A tyrosine on one helix of the target, a bacterial DUF2835 family protein, stands out in a site that otherwise mixes leucines with arginines and other polar residues. The binder is a 119-residue nanobody. Nothing here comes from a binding measurement: every structure and every effect is predicted.

Target sequence: MFVRLAISQEELLRLYRGSARTVSALAEDGRRIRFPADALRRLVTDKGVYGQFVIEFDDQHKLVSIQPSSKG

Starting nanobody: QVQLQESGGGLVQAGGSLRLSCAASGTIGGVDFEGWYRQAPGKQREWVAGIIFGKLILYADFVKGRFTISRDNAKNTVFLQMNSLKPEDTAVYYCNRQESTLSPGDDPWGKGTQVTVSS

Backbone model:
């Protein structure tokens, strides 16, 4: 499924200051999704996490992968 | 399981410097966040500085370039270099680490180190 993320440095900071560790986002198909914030580790830049991503969950709703889509 | 130990606090005159250390006994999962906090008597604990994913470094506004957070991966240690200290910086300083495999309630905190800045 596709998700568009716009997570600023400040939003990431608030996540960890609050010990939430979970990203909640709206997928492009309208479903609310949640995944561990540590999945953003390889996606973060000095500006945060921005762009469109392809996300995959298993049959138990556990995160399998999240990767940038072809849109840059 | 993971224990944090702060050190480097003490008494210093205004304008002086201190370097705080936070040594961790180990790592169970991936390190997501490492932060310094402080608490003065009668005040709430406040965030000072943090490292997210070992890459993104952020500071509270009151730091104004006076403090620098860093980490030494080989020593599993995080530092807070504090320069141009003011009496308002007087507090107990705590470190905190968040790892991907720990529940939020299980995140380790250090016992704190006292920093006292005299005028």
């Amino acid at each position: 499924m596709f998700v568009r993320l716009a997570i600023s440095q400040e939003e990431l900071l608030r996540l960890y200051r609050g010990s939430a560790r979970t990203v909640s986002a709206l997928a492009e198909d309208g479903r609310r999704i949640r995944f561990p914030a540590d999945a953003l580790r390889r996606l973060v830049t000095d500006k945060g996490v921005y762009g469109q991503f392809v996300i995959e969950f298993d049959d138990q709703h556990k995160l399998v992968s999240i990767q940038p889509s072809s849109k840059g | 399981q993971v224990q944090l130990q702060e050190s480097g606090g003490g008494l210093v005159q205004a304008g002086g410097s201190l370097r705080l250390s936070c040594a961790a006994s180990g790592t169970i999962g991936g390190v997501d966040f490492e932060g310094w906090y402080r608490q003065a008597p009668g005040k709430q604990r406040e965030w000072v500085a943090g490292i997210i994913f070992g890459k993104l470094i952020l500071y509270a506004d009151f730091v104004k370039g006076r403090f620098t957070i860093s980490r030494d991966n080989a020593k599993n240690t995080v530092f807070l270099q504090m320069n141009s200290l003011k009496p308002e910086d007087t507090a107990v300083y705590y470190c905190n680490r968040q790892e991907s495999t720990l529940s939020p309630g299980d995140d380790p905190w250090g016992k704190g180190t006292q920093v006292t800045v005299s005028s």

Residues are numbered sequentially along each chain, not by an antibody scheme. The tyrosine is target Tyr16, and all three binding loops of the nanobody reach it. In CDR1, Asp32 and Phe33 lie against it, and Asp32 also forms a salt bridge with target Arg41. In CDR2, Ile52 meets it along with target Leu12 and Leu13, while Phe53 spans the space between it and target Asp38, Leu40, Arg41 and Val44. In CDR3, Gln98 hydrogen-bonds to its backbone, and Asp107 pairs with target Arg21. Each candidate is made from the best design so far, called the parent, and is compared with it.

Asp32Asn and Phe33Leu in CDR1, when placed in the parent with Pro104His in CDR3, shift predicted binding very unfavorably. The candidate cannot be placed reliably on the target and is set aside. It gives up the charge that pairs with target Arg41, an aromatic neighbor of Tyr16 and the proline resting on Ser19. Any of these losses could contribute.

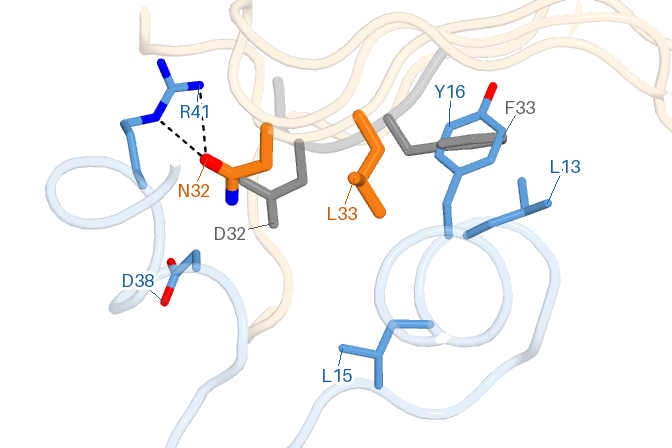
Asp32Asn and Phe33Leu near target Tyr16, Asp38 and Arg41, with old side chains in gray, new ones in orange and target residues in blue. Each close-up shows one of several predicted models, with close polar atoms joined by dashes; the discussion ignores those that don't recur across predictions.

Grafting Gly30Arg onto the parent's CDR1 improves its predicted grip. Glycine only grazes target Arg41, whereas arginine lies along that residue and forms a salt bridge with target Asp38. The ion pair and added contact appear to outweigh the cost of bringing two positive side chains together. Arg30 is carried forward.

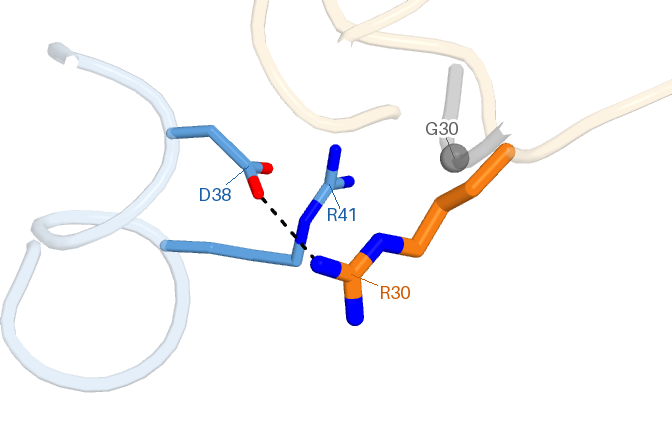
Gly30Arg beside target Asp38 and Arg41.

With Phe33Arg in CDR1, the nanobody is predicted to bind far more weakly than the parent. The phenyl ring rests against target Leu13 and Tyr16, and with arginine in its place no dependable binding arrangement emerges. A charge is probably hard to accommodate against this largely nonpolar surface. The parent stands.

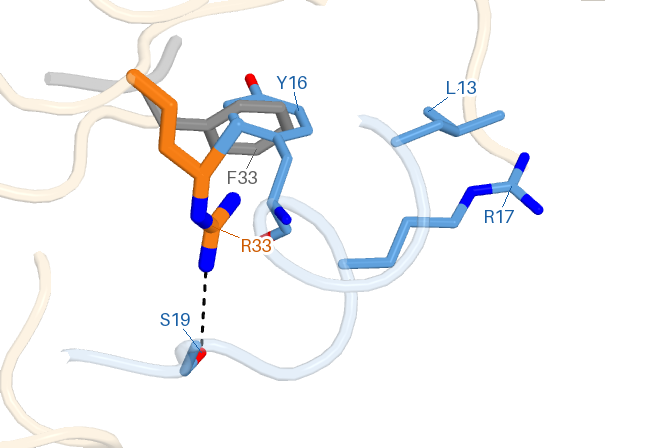
Phe33Arg with target Leu13, Tyr16, Arg17 and Ser19.

Placing Val31Ile and Phe33Tyr in CDR1 and Gln98Met in CDR3 shifts modelled binding favorably. Residue 31 keeps its backbone hydrogen bond to target Arg41. Tyr33 stays against target Tyr16 but leaves Leu13, and the binder's Asp32 gains a hydrogen bond to Tyr16. Methionine gives up glutamine's hydrogen bonds and lies along target Tyr16, Ser19 and Arg21. All three mutations are kept, although this comparison cannot divide the credit.

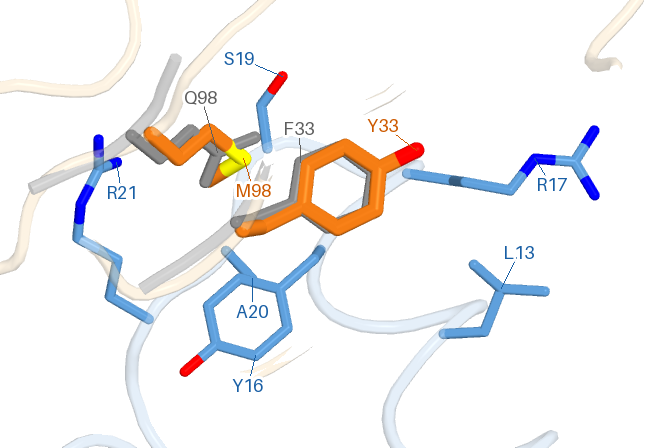
Gln98Met and Phe33Tyr with target Leu13, Tyr16, Ser19 and Arg21.

Grafting Gly54Glu and Lys55Arg onto CDR2, together with Thr101Tyr in CDR3, tightens the computed grip. Lys55 hydrogen-bonds to the backbone of target Arg41, and arginine, with its broader array of donors, reaches the backbone of Val44 as well. Glu54 makes no lasting contact, and Tyr101 only brushes target Asp38. Elsewhere, Tyr33 settles against target Leu13 and Phe53 draws away from target Tyr16. The added backbone bond is a plausible but unisolated cause, and the whole set passes into the parent.

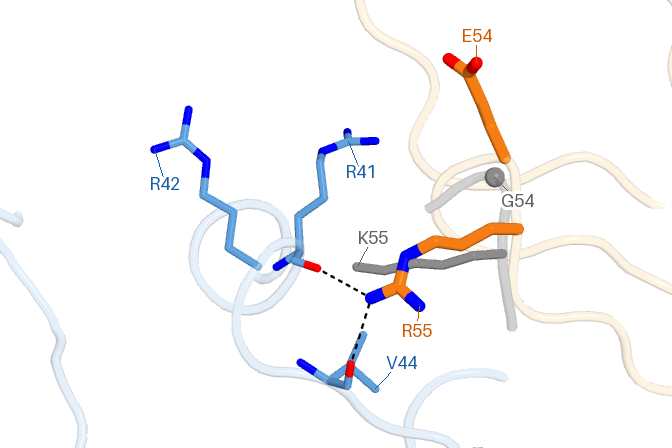
Lys55Arg and Gly54Glu with target Arg41, Arg42 and Val44.

A candidate bearing Ile52Leu and Phe53Asp in CDR2 and Leu102Phe in CDR3 is expected to bind much more weakly than the parent. It yields no trustworthy complex and is dropped. In the parent, Ile52 fits against target Leu12, Leu13 and Tyr16, while Leu102 scarcely reaches target Arg21. Phe53Asp is a natural suspect, since it replaces a ring touching target Leu40 and Val44 with a negative charge near Asp38, but its share is unknown.

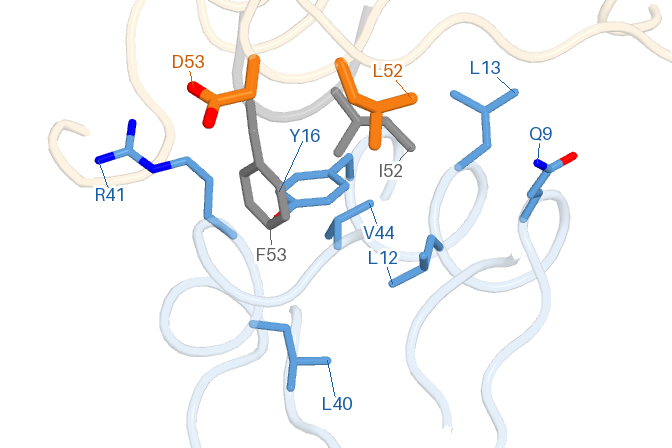
Phe53Asp and Ile52Leu with target Leu12, Leu13, Tyr16, Leu40 and Val44.

Phe53Tyr, when placed in the parent's CDR2, shifts predicted binding unfavorably. The ring keeps contact with target Leu40, Arg41 and Val44, trades Asp38 for Leu12 and Tyr16, and hydrogen-bonds to Tyr16 and the backbone of Ala37. Meanwhile the binder's Asp32 loses its own bond to Tyr16. The new bonds may not repay that loss and the cost of stripping water from a hydroxyl, and Phe53 stays.

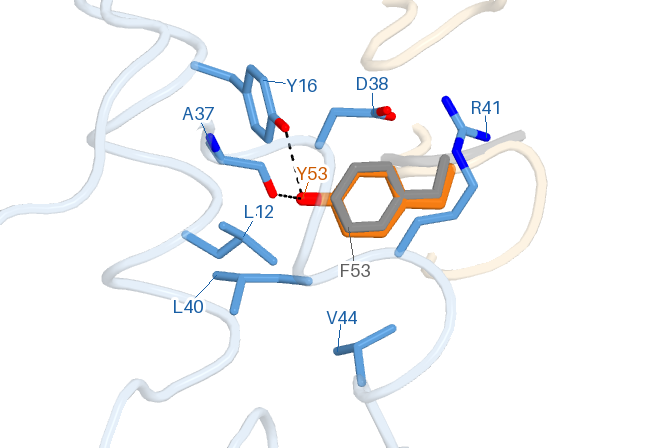
Phe53Tyr among target Leu12, Tyr16, Ala37, Leu40, Arg41 and Val44.

Grafting Leu58His onto CDR2 improves the parent's modelled hold on the target. Leucine touches target Gln9, Glu10 and Leu13. Histidine retains Gln9 and Leu13 and adds a hydrogen bond to Gln9, although the binder's Tyr33 slips off Leu13. A ring that can both pack and hydrogen-bond seems to suit this partly polar stretch of helix. His58 is retained.

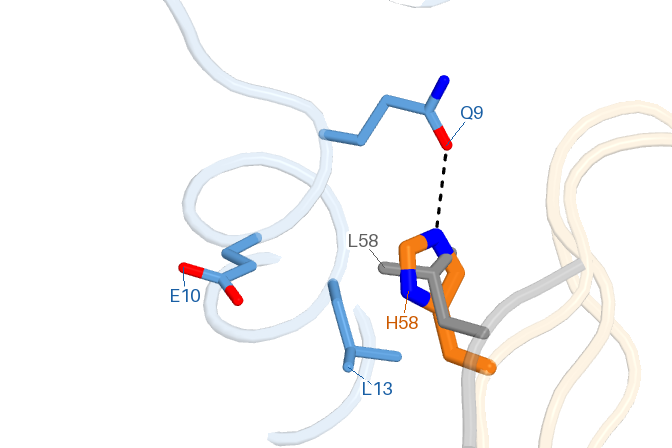
Leu58His beside target Gln9, Glu10 and Leu13.

With Tyr33Gln in CDR1, Arg55Gly in CDR2 and Ser103Asp in CDR3, predicted binding is far weaker than the parent's. No convincing bound structure is found, so only the old contacts offer clues. The mutations remove a ring from target Tyr16 and the side chain that bonds to the target backbone at Arg41 and Val44, whereas Ser103 has only a glancing contact with target Arg21 to lose. The parent is unchanged.

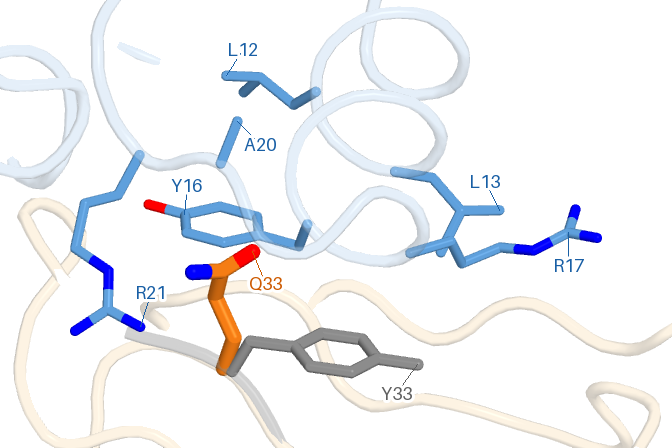
Tyr33Gln, laid onto the parent's pose, with target Leu13, Tyr16 and Arg17.

Asp32Ile, placed alone in CDR1, shifts computed binding sharply for the worse. Isoleucine touches target Tyr16 and Asp38 but can form neither the hydrogen bond to Tyr16 nor the salt bridge with Arg41. The binder's Arg55 also loses its bond to the Arg41 backbone. Aspartate's polar interactions seem to be worth much more than relief from its repulsion with Asp38, even with new contacts forming in CDR3. Asp32 remains.

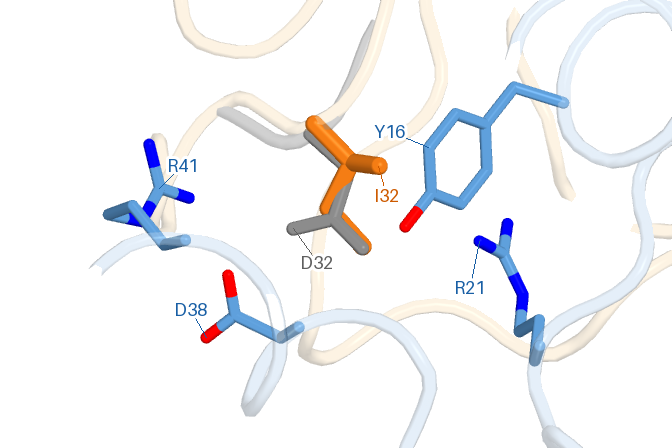
Asp32Ile with target Tyr16, Arg21, Asp38 and Arg41.

Grafting the reversion Met98Gln onto CDR3 loosens the predicted grip. Glutamine recovers its hydrogen bonds to target Arg21 and the Tyr16 backbone, but it lacks methionine's contact with Ala20, and the backbone of the binder's Glu99 lets go of Arg21. This isolates a benefit of Met98, which stays. A flexible nonpolar chain apparently serves better along this target loop than an amide that must shed water to bond.

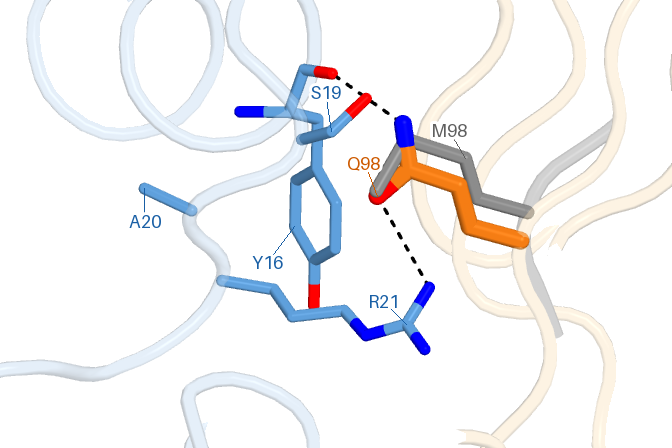
Met98Gln against target Tyr16, Ser19, Ala20 and Arg21.

The candidate with Arg30Asp and Tyr33Phe in CDR1 and Ser103Pro in CDR3 is modelled to bind more weakly than the parent. At position 30, the salt bridge to target Asp38 becomes a meeting of negative charges, the likeliest cost among the three. Phe33 touches target Leu13 and Arg17 as well as Tyr16, Pro103 stays peripheral, and the binder's Tyr37 gains a hydrogen bond to the Arg17 backbone. None of the mutations is kept.

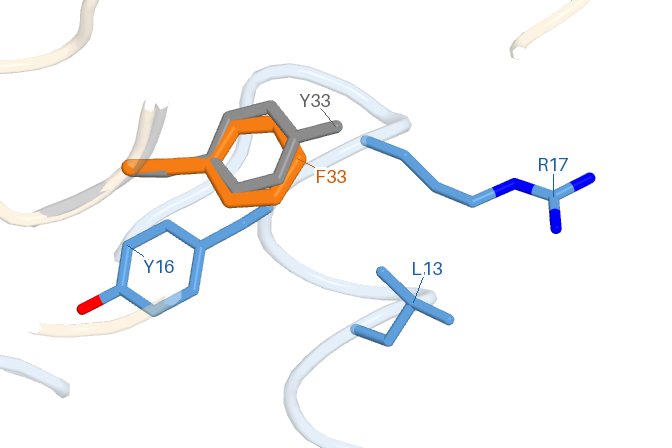
Tyr33Phe with target Leu13, Tyr16 and Arg17.

Phe53Trp, when placed in CDR2, moves expected binding in the unfavorable direction. The indole reaches target Leu12 and hydrogen-bonds to Tyr16 but gives up Ala37 and Asp38. Other binder residues lose contacts too: Asp32 its bond to Tyr16, Arg55 its bond to the Val44 backbone, and Ser100 its packing against Asp38. Like tyrosine, this larger ring with a donor group seems to unsettle its neighbors, and the parent keeps phenylalanine.

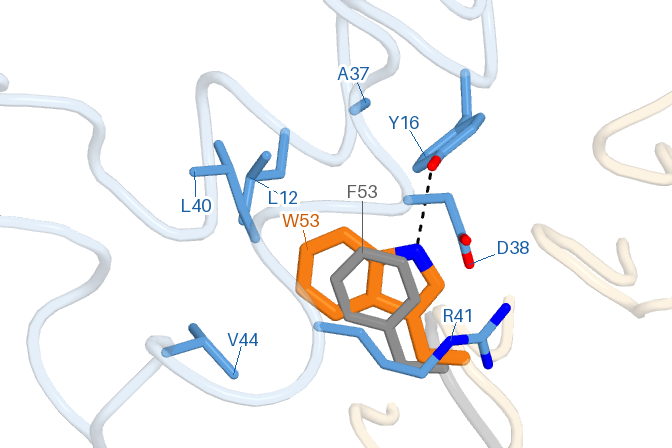
Phe53Trp among target Leu12, Tyr16, Ala37, Asp38, Arg41 and Val44.

Grafting Phe53Arg onto CDR2, with Glu99Trp and Ser100Trp in CDR3, greatly loosens the predicted grip. The candidate has no well-defined position on the target and is discarded. Arginine would bring a positive charge into the phenyl ring's niche beside target Arg41, and a bulky indole replaces the serine that hydrogen-bonds to target Asp38. Glu99 binds target Arg21 through its backbone, so that substitution is harder to interpret.

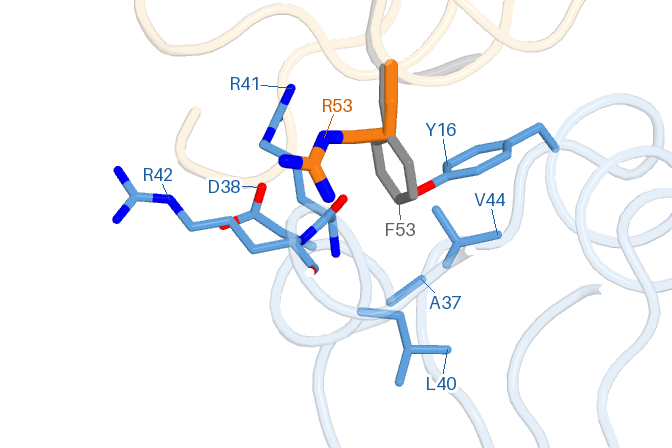
Phe53Arg, laid onto the parent's pose, with target Tyr16, Asp38, Leu40, Arg41 and Val44.

With Phe53Gln alone in CDR2, the nanobody is computed to bind far more weakly than the parent. No reliable complex forms in the model. A smaller, polar amide presumably cannot replace the flat nonpolar surface that phenylalanine offers between target Tyr16 and the stretch from Ala37 to Val44. The mutation is not adopted.

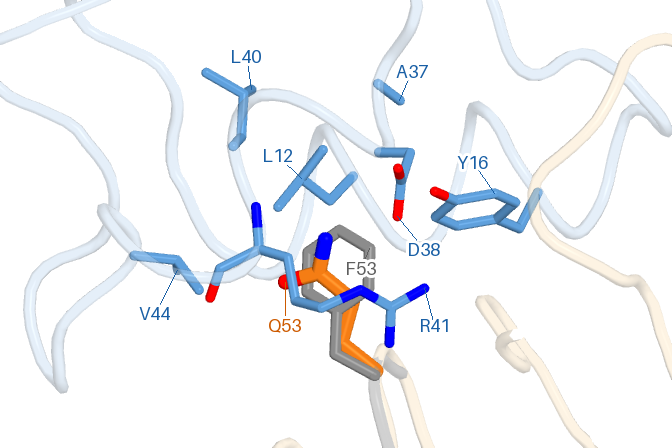
Phe53Gln, laid onto the parent's pose, with target Tyr16, Ala37, Leu40, Arg41 and Val44.

Tyr33Phe in CDR1, Ile52Val in CDR2 and Ser100Gly in CDR3, placed together in the parent, cause a large unfavorable shift in predicted binding. Phe33 still meets target Tyr16, but Val52 falls short of target Leu12 and Gly100 loses the hydrogen bond to target Asp38. The bonds from His58 to target Gln9 and from the Leu102 backbone to target Arg21 also vanish, and a new salt bridge from Glu54 to target Arg41 does not compensate. Several small truncations may add up here, and the parent stands.

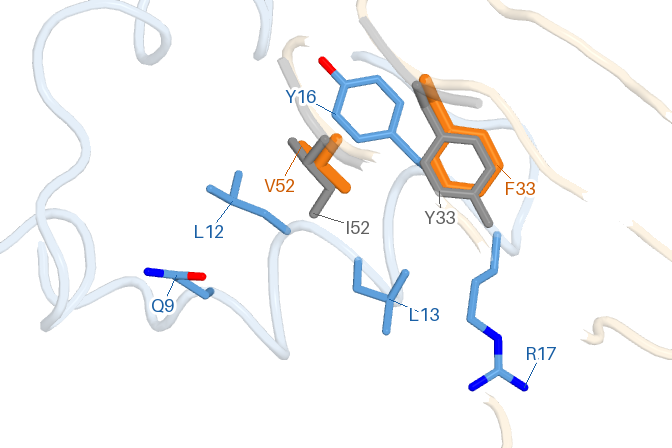
Ile52Val and Tyr33Phe with target Gln9, Leu12, Leu13 and Tyr16.

The best design overall carries Gly30Arg, Val31Ile, Phe33Tyr, Gly54Glu, Lys55Arg, Leu58His, Gln98Met and Thr101Tyr. It is predicted to bind far better than the starting nanobody, and its interface is modelled with confidence.

Final nanobody: QVQLQESGGGLVQAGGSLRLSCAASGTIGRIDYEGWYRQAPGKQREWVAGIIFERLIHYADFVKGRFTISRDNAKNTVFLQMNSLKPEDTAVYYCNRMESYLSPGDDPWGKGTQVTVSS

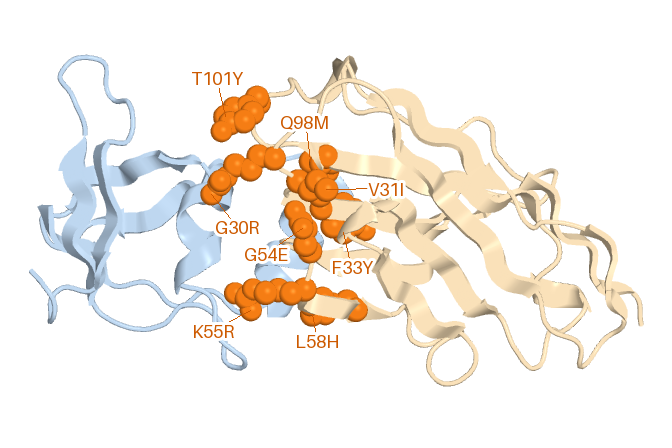
The whole final complex, with the target in pale blue, the binder in pale orange and the side chains that differ from the start as orange spheres.

The predictions favor a binder that surrounds target Tyr16 with closely fitted side chains. The clearest preferences are for phenylalanine at binder position 53, between Tyr16 and the neighboring helix, and aspartate at 32, linking Tyr16 to Arg41. Single mutations also support arginine at 30 opposite target Asp38, histidine at 58 beside target Gln9, and methionine at 98 along the target loop from Ser19 to Arg21. An aromatic ring appears preferable at 33, although the choice between tyrosine and phenylalanine is unresolved. Isoleucine at 52, arginine at 55 and serine at 100 make plausible contributions, but their support comes only from combined mutations.

The predictions disfavor arginine at 33, a nonpolar replacement such as isoleucine at 32, and polar or larger side chains at 53. They also counsel against adding hydrogen bonds for their own sake: around target Tyr16 and Arg21, a new bond can come at the expense of an existing one, and a well-fitted nonpolar side chain is then expected to bind better.